# Fitting a minibinder to an LprI-like domain

The binder covers a mostly helical surface of a Halomonadaceae protein with a lysozyme inhibitor LprI-like N-terminal domain. Aromatic and aliphatic side chains share this surface with many acidic ones, and the 69-residue minibinder lays two helices across it. All structures here are modeled, so every effect on binding is a prediction rather than a measurement.

Target sequence: MKCISLPCRHVLAVGVLAGWVPAMLVQAQEAAPEPEASHPIEHKTDSCMEEGDWTTQAMHECAAQAHDDWEEEIQRLTMMLERVLGSEAREALSDAQEAWRSSRDADFAFISAYYAQLYRAELSGGTLGPLAEQLFRNAVLQDRANQLQRYLDALEELQAPSGELEMIPE

Starting binder: RISREVLDRFAKLAIEMLRRFQRLIERRNKRRKKGGDKEAKKQIKRLYRQFRSLARAFNSMIRRERRRR

Folding the sequences together gives this model.
Amino acid sequence: MKCISLPCRHVLAVGVLAGWVPAMLVQAQEAAPEPEASHPIEHKTDSCMEEGDWTTQAMHECAAQAHDDWEEEIQRLTMMLERVLGSEAREALSDAQEAWRSSRDADFAFISAYYAQLYRAELSGGTLGPLAEQLFRNAVLQDRANQLQRYLDALEELQAPSGELEMIPE
Amino acid sequence: RISREVLDRFAKLAIEMLRRFQRLIERRNKRRKKGGDKEAKKQIKRLYRQFRSLARAFNSMIRRERRRR
């Protein structure tokens, strides 16, 4: 008798083990999925590359433009924060930006030194080393822009119904 | 402090991706106008996006290690 008090097809505990193996394999493949653009600047950069047909030259040019776009975004977010912060927090933001620029320059120096070492050891003068270096630099800038965006978003959540932070007296 | 294991794993991934990237571009350049160009472009786009994601993951790990120190 293959059917008992429970429907035979609902005795899937054994089938769950079999399903677990396929799900585990699917999970492993999804653990390295194709990343998607998650920011308007990443979308802009992807469109720039699409217009250049993803040639090496287009990738270099578009990644260089993305560097400038992220620097502008950082400046824009800093200015937005300055408009909504009180004077003590504004001064602290100015200090934080100065410290971040020093940290950025150190990261850029490390990235440059790291890729010089990697280039010597493993890549034989191809054109992709400079592109890889640029992408690491862009990631440093993107991370700061995202951090500043989170600061701004947090203030907006505190103000959501009333906009009270915009009414902070000076 | 950044662990040697983290740096070694990152270096292996970056090198392998750059080698695949270079071979794919070279293959595409040799073909010019064969019917495989659309597929080669799709693979280049996929590798670019994966490398961008790797760069962000690496920076996040570096920042986490610096905060602990």
């Amino acid at each position: 008798m293959k059917c008992i008090s429970l429907p035979c097809r609902h005795v899937l505990a054994v089938g769950v083990l079999a399903g677990w193996v396929p799900a585990m394999l699917v999970q492993a493949q999804e653990a390295a999925p194709e990343p998607e653009a998650s920011h308007p600047i990443e979308h802009k950069t992807d469109s720039c590359m699409e217009e250049g047909d993803w040639t090496t030259q287009a990738m270099h040019e578009c990644a260089a433009q993305a560097h400038d776009d992220w620097e502008e975004e950082i400046q824009r977010l800093t200015m937005m924060l300055e408009r909504v912060l009180g004077s003590e927090a504004r001064e602290a933001l100015s200090d934080a930006q100065e410290a971040w620029r020093s940290s950025r320059d150190a990261d850029f120096a490390f990235i440059s030194a790291y890729y010089a070492q990697l280039y010597r050891a493993e890549l034989s003068g191809g054109t992709l080393g400079p592109l890889a270096e640029q992408l690491f630099r862009n990631a440093v800038l993107q991370d700061r822009a995202n951090q500043l965006q989170r600061y701004l978003d947090a203030l907006e959540e505190l103000q959501a119904p009333s906009g009270e932070l915009e009414m902070i007296p000076e | 402090r950044i662990s040697r294991e983290v740096l070694d794993r990152f270096a292996k991934l970056a090198i392998e991706m750059l080698r695949r990237f270079q071979r794919l571009i070279e293959r595409r350049n040799k073909r010019r106008k064969k019917g495989g160009d659309k597929e080669a472009k799709k693979q280049i786009k996929r590798l670019y996006r994966q490398f961008r994601s790797l760069a962000r993951a690496f920076n996040s790990m570096i920042r986490r290690e610096r905060r602990r120190r």

Each mutant is compared with its parent, the best design so far. Mutated residues belong to the binder, and the partners they contact belong to the target.

## 1. Arg28→Lys + Arg56→His

Problem: Arg28 forms a salt bridge with Asp53 and hydrogen bonds to the Asp53 and Trp54 backbone. Arg56 pairs with Glu42 and touches Gln142. What happens when both arginines go?

Solution: Predicted binding is about unchanged. Lys28 keeps only the Asp53 backbone bond, while His56 meets Ala139 and Gln142 and hydrogen bonds to Asp143. The new contacts may offset the lost salt bridges.

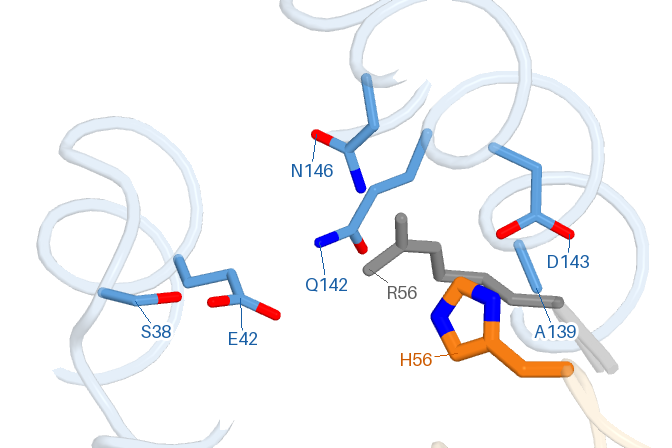
Arg56→His near Glu42, Ala139, Gln142 and Asp143, with the old side chain gray, the new one orange and target residues blue. Dashes in these pictures mark polar contacts in a single prediction; a bond that most other predictions lack is treated as absent in the text.

## 2. Phe21→Asp + Phe58→Val

Problem: Phe21, in the first helix, rests against Met59 and Leu128. Phe58, in the second, meets Phe136. How do smaller replacements fare?

Solution: The mutant is predicted to bind more weakly. Val58 still reaches Phe136, but Asp21 retains only Leu128, and the binder shifts. A carboxylate beside hydrophobic residues is probably costly, though valine's smaller surface could also contribute.

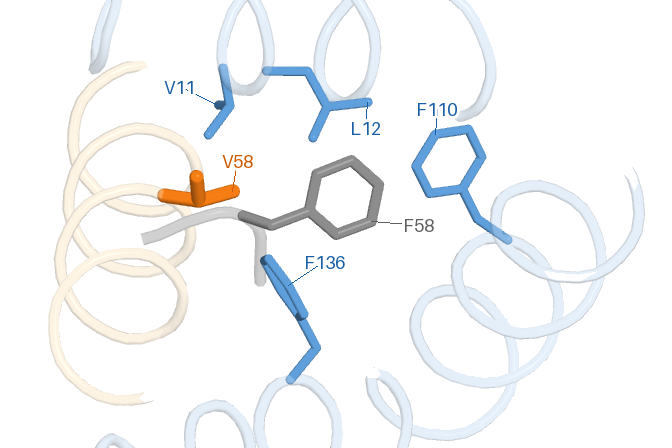
Phe58→Val with the target's Phe110 and Phe136.

## 3. Leu7→Ile + Lys45→Tyr

Problem: Leu7 grazes Tyr114, while Lys45 pairs with Glu50 and lies against Trp54. What does this combination do?

Solution: It scores level with the parent. Ile7 contacts Phe110 and Tyr114, and Tyr45 keeps Trp54 while exchanging the salt bridge for a hydrogen bond to Asp46. Gains and losses may cancel.

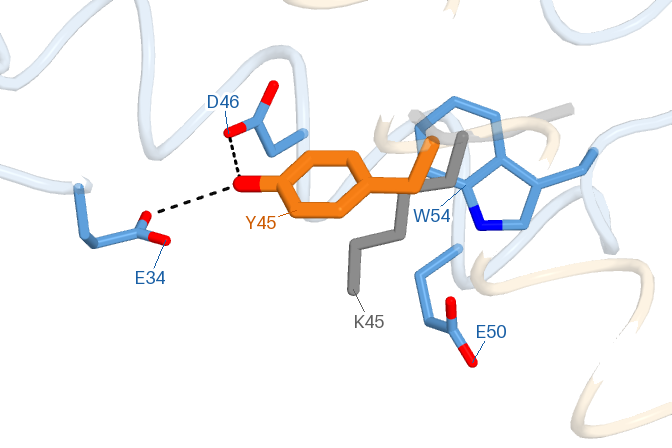
Lys45→Tyr near the target's Asp46, Glu50 and Trp54.

## 4. Ser3→Asn + Asn59→Val

Problem: Ser3, in a loop, has no lasting partner. Asn59 hydrogen bonds to the backbone of Phe136. How does the design respond?

Solution: Predicted binding is improved, and this mutant becomes the parent. Val59 nestles against Ala139, Val140 and Asp143, while Asn3 stays free. Covering this partly nonpolar patch likely outweighs the lost hydrogen bond, although valine is not tested alone.

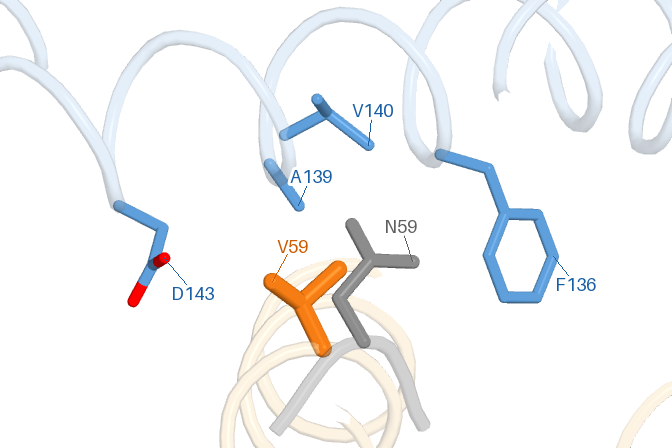
Asn59→Val beside the target's Phe136, Ala139, Val140 and Asp143.

## 5. Gln22→Glu + Ala55→Asn + Ser60→Tyr

Problem: Gln22 touches Gly126 in a target loop, Ala55 touches Phe136, and Ser60 has no regular contact. What follows from changing all three?

Solution: The trio is expected to enhance affinity and is carried forward. Glu22 hydrogen bonds to Tyr119, Thr127 and the backbone of Thr127 and Leu128. Asn55 bonds to Tyr115 and lies against Leu135 and Phe136, and Tyr60 reaches Ala31. The binder shifts, adding first-helix contacts with Tyr114. Carboxylates accept backbone hydrogen bonds well, so Glu22 may anchor the loop, but the credit cannot be divided.

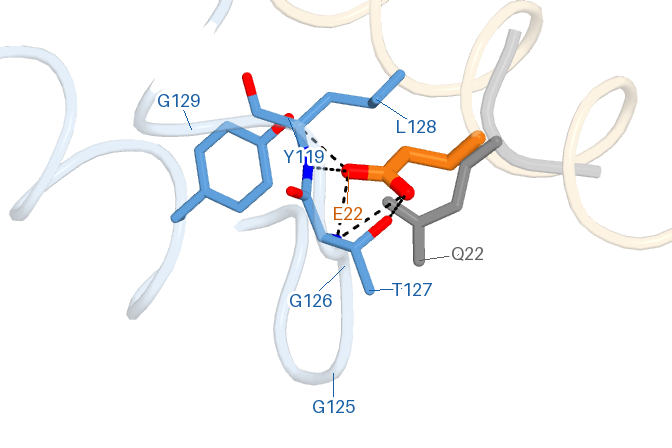
Gln22→Glu with the target's Tyr119, Gly126, Thr127 and Leu128.

## 6. Arg28→Leu + Asn55→Ala

Problem: Arg28 engages Asp53 and Trp54, while Asn55 contacts Tyr115, Leu135 and Phe136. What if both become nonpolar?

Solution: The mutant scores far below the parent. Leu28 has no stable partner, Ala55 keeps only Phe136, and the binder's Phe10 leaves Tyr114 and Tyr115. Removing two polar attachments at once probably explains the drop. Lysine, tolerated earlier at 28, preserves a hydrogen bond that leucine cannot make.

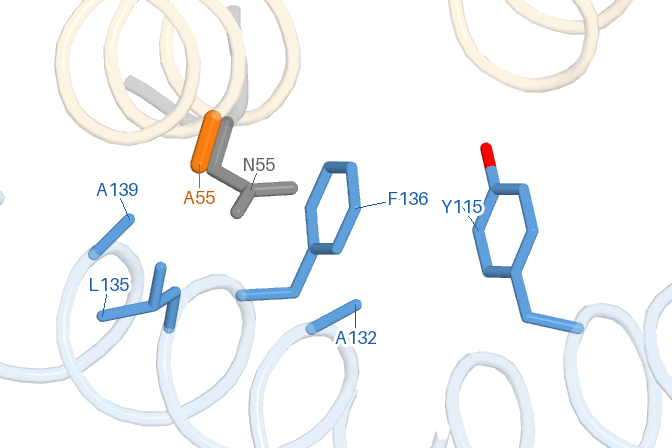
Asn55→Ala near the target's Tyr115, Leu135 and Phe136.

## 7. Glu16→Ile + Leu18→Ile

Problem: Glu16 makes no persistent contact, whereas Leu18 sits among Tyr115, Tyr119, Leu123 and Ala132. How does isoleucine suit these sites?

Solution: The pair is expected to hurt. Ile16 finds no partner, Ile18 loses Tyr119, and the binder's Glu22 loses a hydrogen bond to Thr127. Branching nearer the backbone may fit this pocket less well.

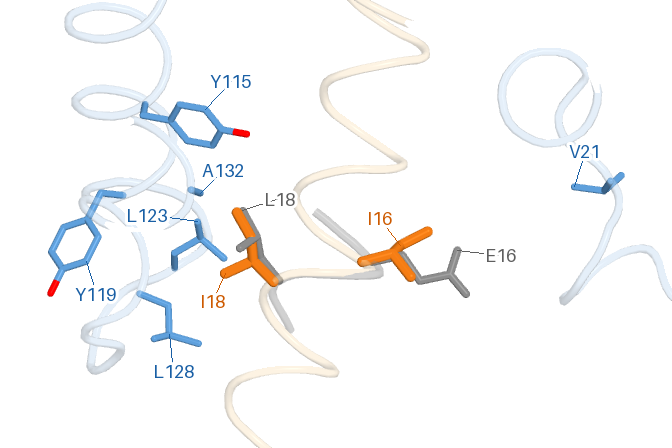
Leu18→Ile and Glu16→Ile with the target's Tyr115, Tyr119, Leu123 and Ala132.

## 8. Lys45→Leu + Tyr48→Phe + Tyr60→Gln

Problem: In this parent, Lys45 leans on Trp54, Tyr48 on Met49, Trp54 and Leu135, and Tyr60 on Ala31. What is the combined effect?

Solution: Predicted binding is reduced. Leu45 adds Asp46, Phe48 adds Thr45, and Gln60 leaves Ala31 to brush Asp143. The binder shifts, and its Phe10 loses Tyr114 and Tyr115. Leucine beside an acid may be unfavorable, but the cause is not isolated.

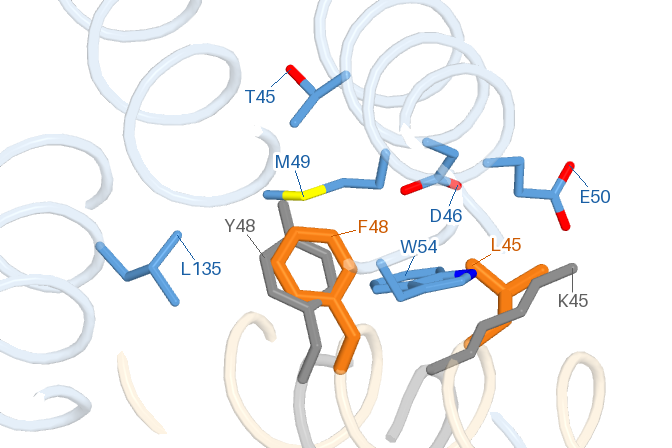
Tyr48→Phe and Lys45→Leu near the target's Asp46, Met49, Trp54 and Leu135.

## 9. Ile44→Leu + Tyr48→Phe

Problem: Ile44 contacts Trp54 and Met59, and Tyr48 contacts Met49, Trp54 and Leu135. Do close chemical relatives behave differently?

Solution: The mutant scores about the same, so the parent stays. Both replacements keep the same partners, suggesting that the hydroxyl at 48 is dispensable.

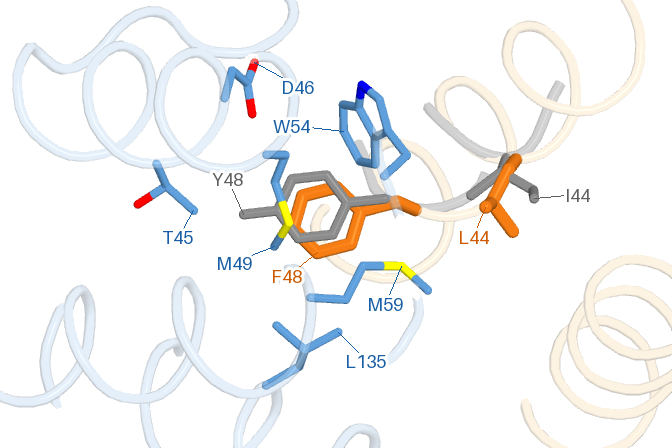
Tyr48→Phe and Ile44→Leu with the target's Met49, Trp54, Met59 and Leu135.

## 10. Arg9→Tyr + Glu22→Asn + Tyr48→Met

Problem: Arg9 has no fixed partner, Glu22 bonds to Tyr119, Thr127 and Leu128, and Tyr48 meets Met49, Trp54 and Leu135. How does this triple mutant compare?

Solution: It is predicted to bind more weakly. Tyr9 remains free and Met48 adds Met59, but Asn22 merely touches Leu128. The shorter, neutral side chain forfeits the hydrogen bonds, the likeliest source of the decline.

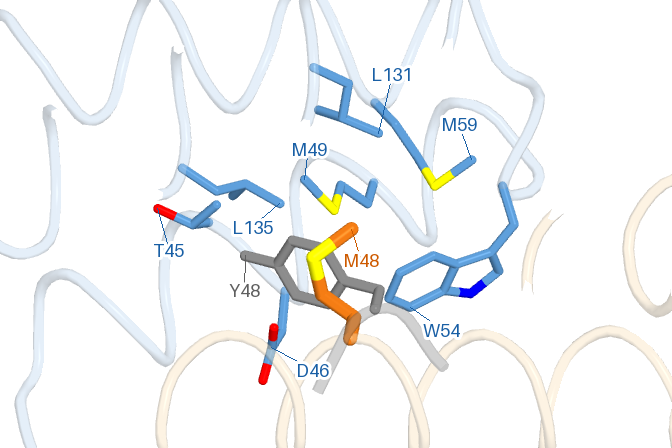
Tyr48→Met among the target's Met49, Trp54, Met59 and Leu135.

## 11. Arg9→Lys + Ala57→Gly

Problem: Neither Arg9 nor Ala57 touches the target consistently. Does replacing them matter?

Solution: Predicted binding is essentially unchanged. Lys9 stays unengaged and Gly57 only skims Met24, as might be expected outside the main interface.

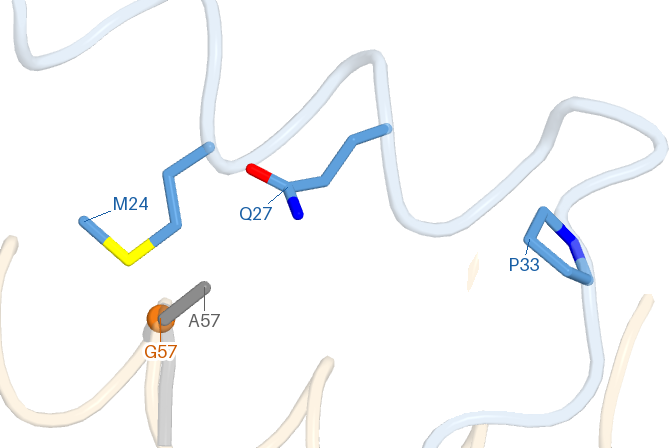
Ala57→Gly near the target's Met24, Gln27 and Pro33.

## 12. Phe21→Met + Tyr48→Phe

Problem: Phe21 lies against Met59 and Leu128, and Tyr48 against Met49, Trp54 and Leu135. What does this pairing bring?

Solution: The mutant is predicted to bind more tightly and becomes the parent. Phe48 keeps its partners, while Met21 touches only Leu128. As the binder shifts, its Ile15 gains Leu123 and its Leu18 gains Leu128, though other contacts lapse. Flexible methionine, nonpolar unlike the earlier aspartate, may let the helix settle. Phe48 brings no gain in mutant 9, which points toward Met21 without proving it.

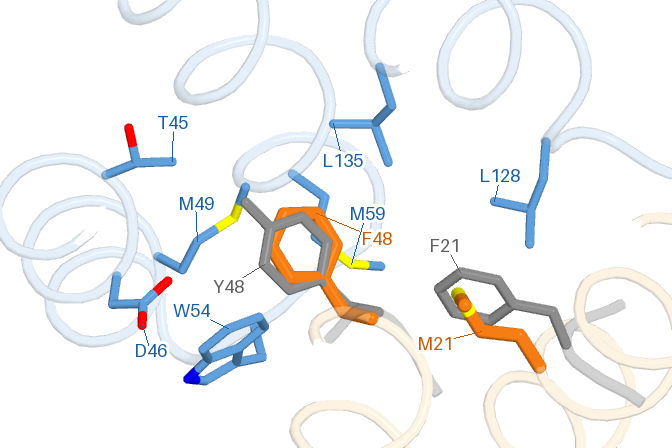
Tyr48→Phe and Phe21→Met with the target's Met49, Trp54, Met59, Leu128 and Leu135.

## 13. Lys42→Glu + Arg63→Lys

Problem: Lys42 lacks a steady partner, and Arg63 forms a salt bridge with Asp143. What comes of reversing one charge and conserving the other?

Solution: The changes are expected neither to help nor to hurt much. Glu42 stays free, and Lys63 switches to Asp107 while hydrogen bonding to Ser103. One salt bridge apparently substitutes for another.

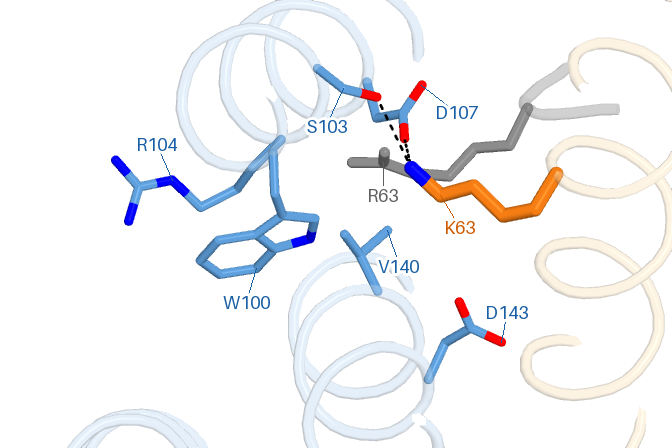
Arg63→Lys near the target's Ser103, Asp107 and Asp143.

## 14. Lys45→Leu + Phe51→Leu + Arg63→Lys

Problem: Lys45 now pairs with Glu50 and touches Trp54, Phe51 covers Ala132 and Leu135, and Arg63 pairs with Asp143. How do these mutations combine?

Solution: They are expected to reduce affinity sharply. Leu45 trades the salt bridge for contact with Asp46, Leu51 keeps only Leu135, and Lys63 retains Asp143. Since mutant 13 tolerates Lys63, the two leucines are the likelier causes.

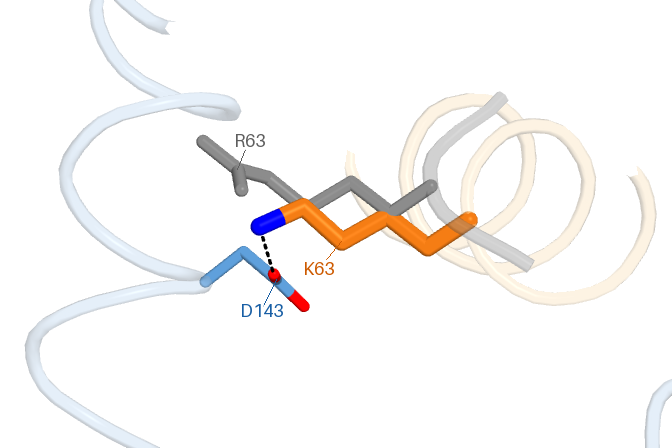
Arg63→Lys beside the target's Asp143, with the old binder laid onto the new pose.

## 15. Lys45→Leu + Phe58→Met

Problem: Lys45 engages Glu50 and Trp54, and Phe58 rests on Phe136. What happens with aliphatic side chains at both?

Solution: Predicted binding is greatly reduced. Leu45 again sits against Asp46 and Trp54, Met58 keeps Phe136, and the binder's Leu7 and Phe10 lose Tyr114. Every Leu45 mutant scores lower while the Tyr45 mutant holds level, so this acidic spot may need a polar group. Losing the ring at 58 could also matter.

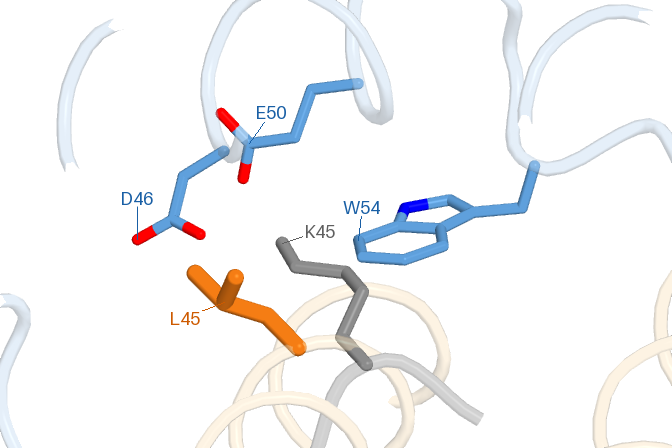
Lys45→Leu near the target's Asp46, Glu50 and Trp54.

## 16. Phe48→Ile + Phe51→Ala + Asn55→His

Problem: Phe48 meets Met49, Trp54 and Leu135, Phe51 meets Ala132 and Leu135, and Asn55 meets Leu135 and Phe136. How does remodeling this stretch turn out?

Solution: It scores below the parent. Ile48 swaps Leu135 for Met59, and Ala51 scarcely reaches Leu135. His55 adds a hydrogen bond to Tyr115, but that probably cannot repay the lost nonpolar packing.

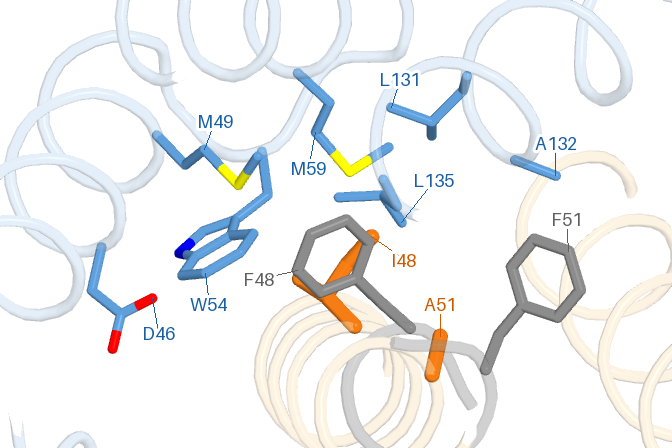
Phe48→Ile and Phe51→Ala with the target's Met49, Trp54, Met59, Ala132 and Leu135.

## What the target wants from a binder

The best design is mutant 12, which scores far above the start and has a confidently modeled interface. It carries Ser3→Asn + Phe21→Met + Gln22→Glu + Tyr48→Phe + Ala55→Asn + Asn59→Val + Ser60→Tyr.

Final binder: RINREVLDRFAKLAIEMLRRMERLIERRNKRRKKGGDKEAKKQIKRLFRQFRSLNRAFVYMIRRERRRR

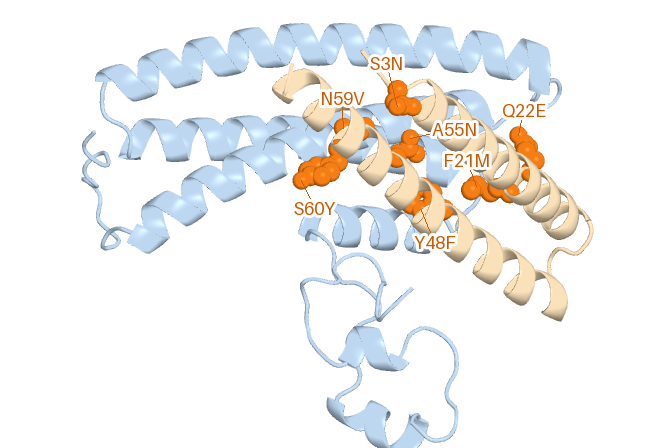
The final complex, with the target pale blue, the binder pale orange and side chains that differ from the start as orange spheres.

The predictions favor a nonpolar center. The binder's Leu18 and Met21 cover the target's Leu128, aromatic rings at 48, 51 and 58 cover Trp54, Leu135 and Phe136, and Val59 fits against Ala139 and Val140. Designs that keep the binder's Leu7 and Phe10 against Tyr114 also tend to fare better.

Around that center, they favor binder glutamate at 22 for the Thr127 loop, asparagine at 55, and hydrogen-bonding, mostly basic side chains at 28, 45 and 63 facing the target's acids. They disfavor designs with leucine at 28 or 45, aspartate at 21, isoleucine at 18, asparagine at 22, or no ring at 51 or 58. Because mutations always arrive together, each preference remains an inference.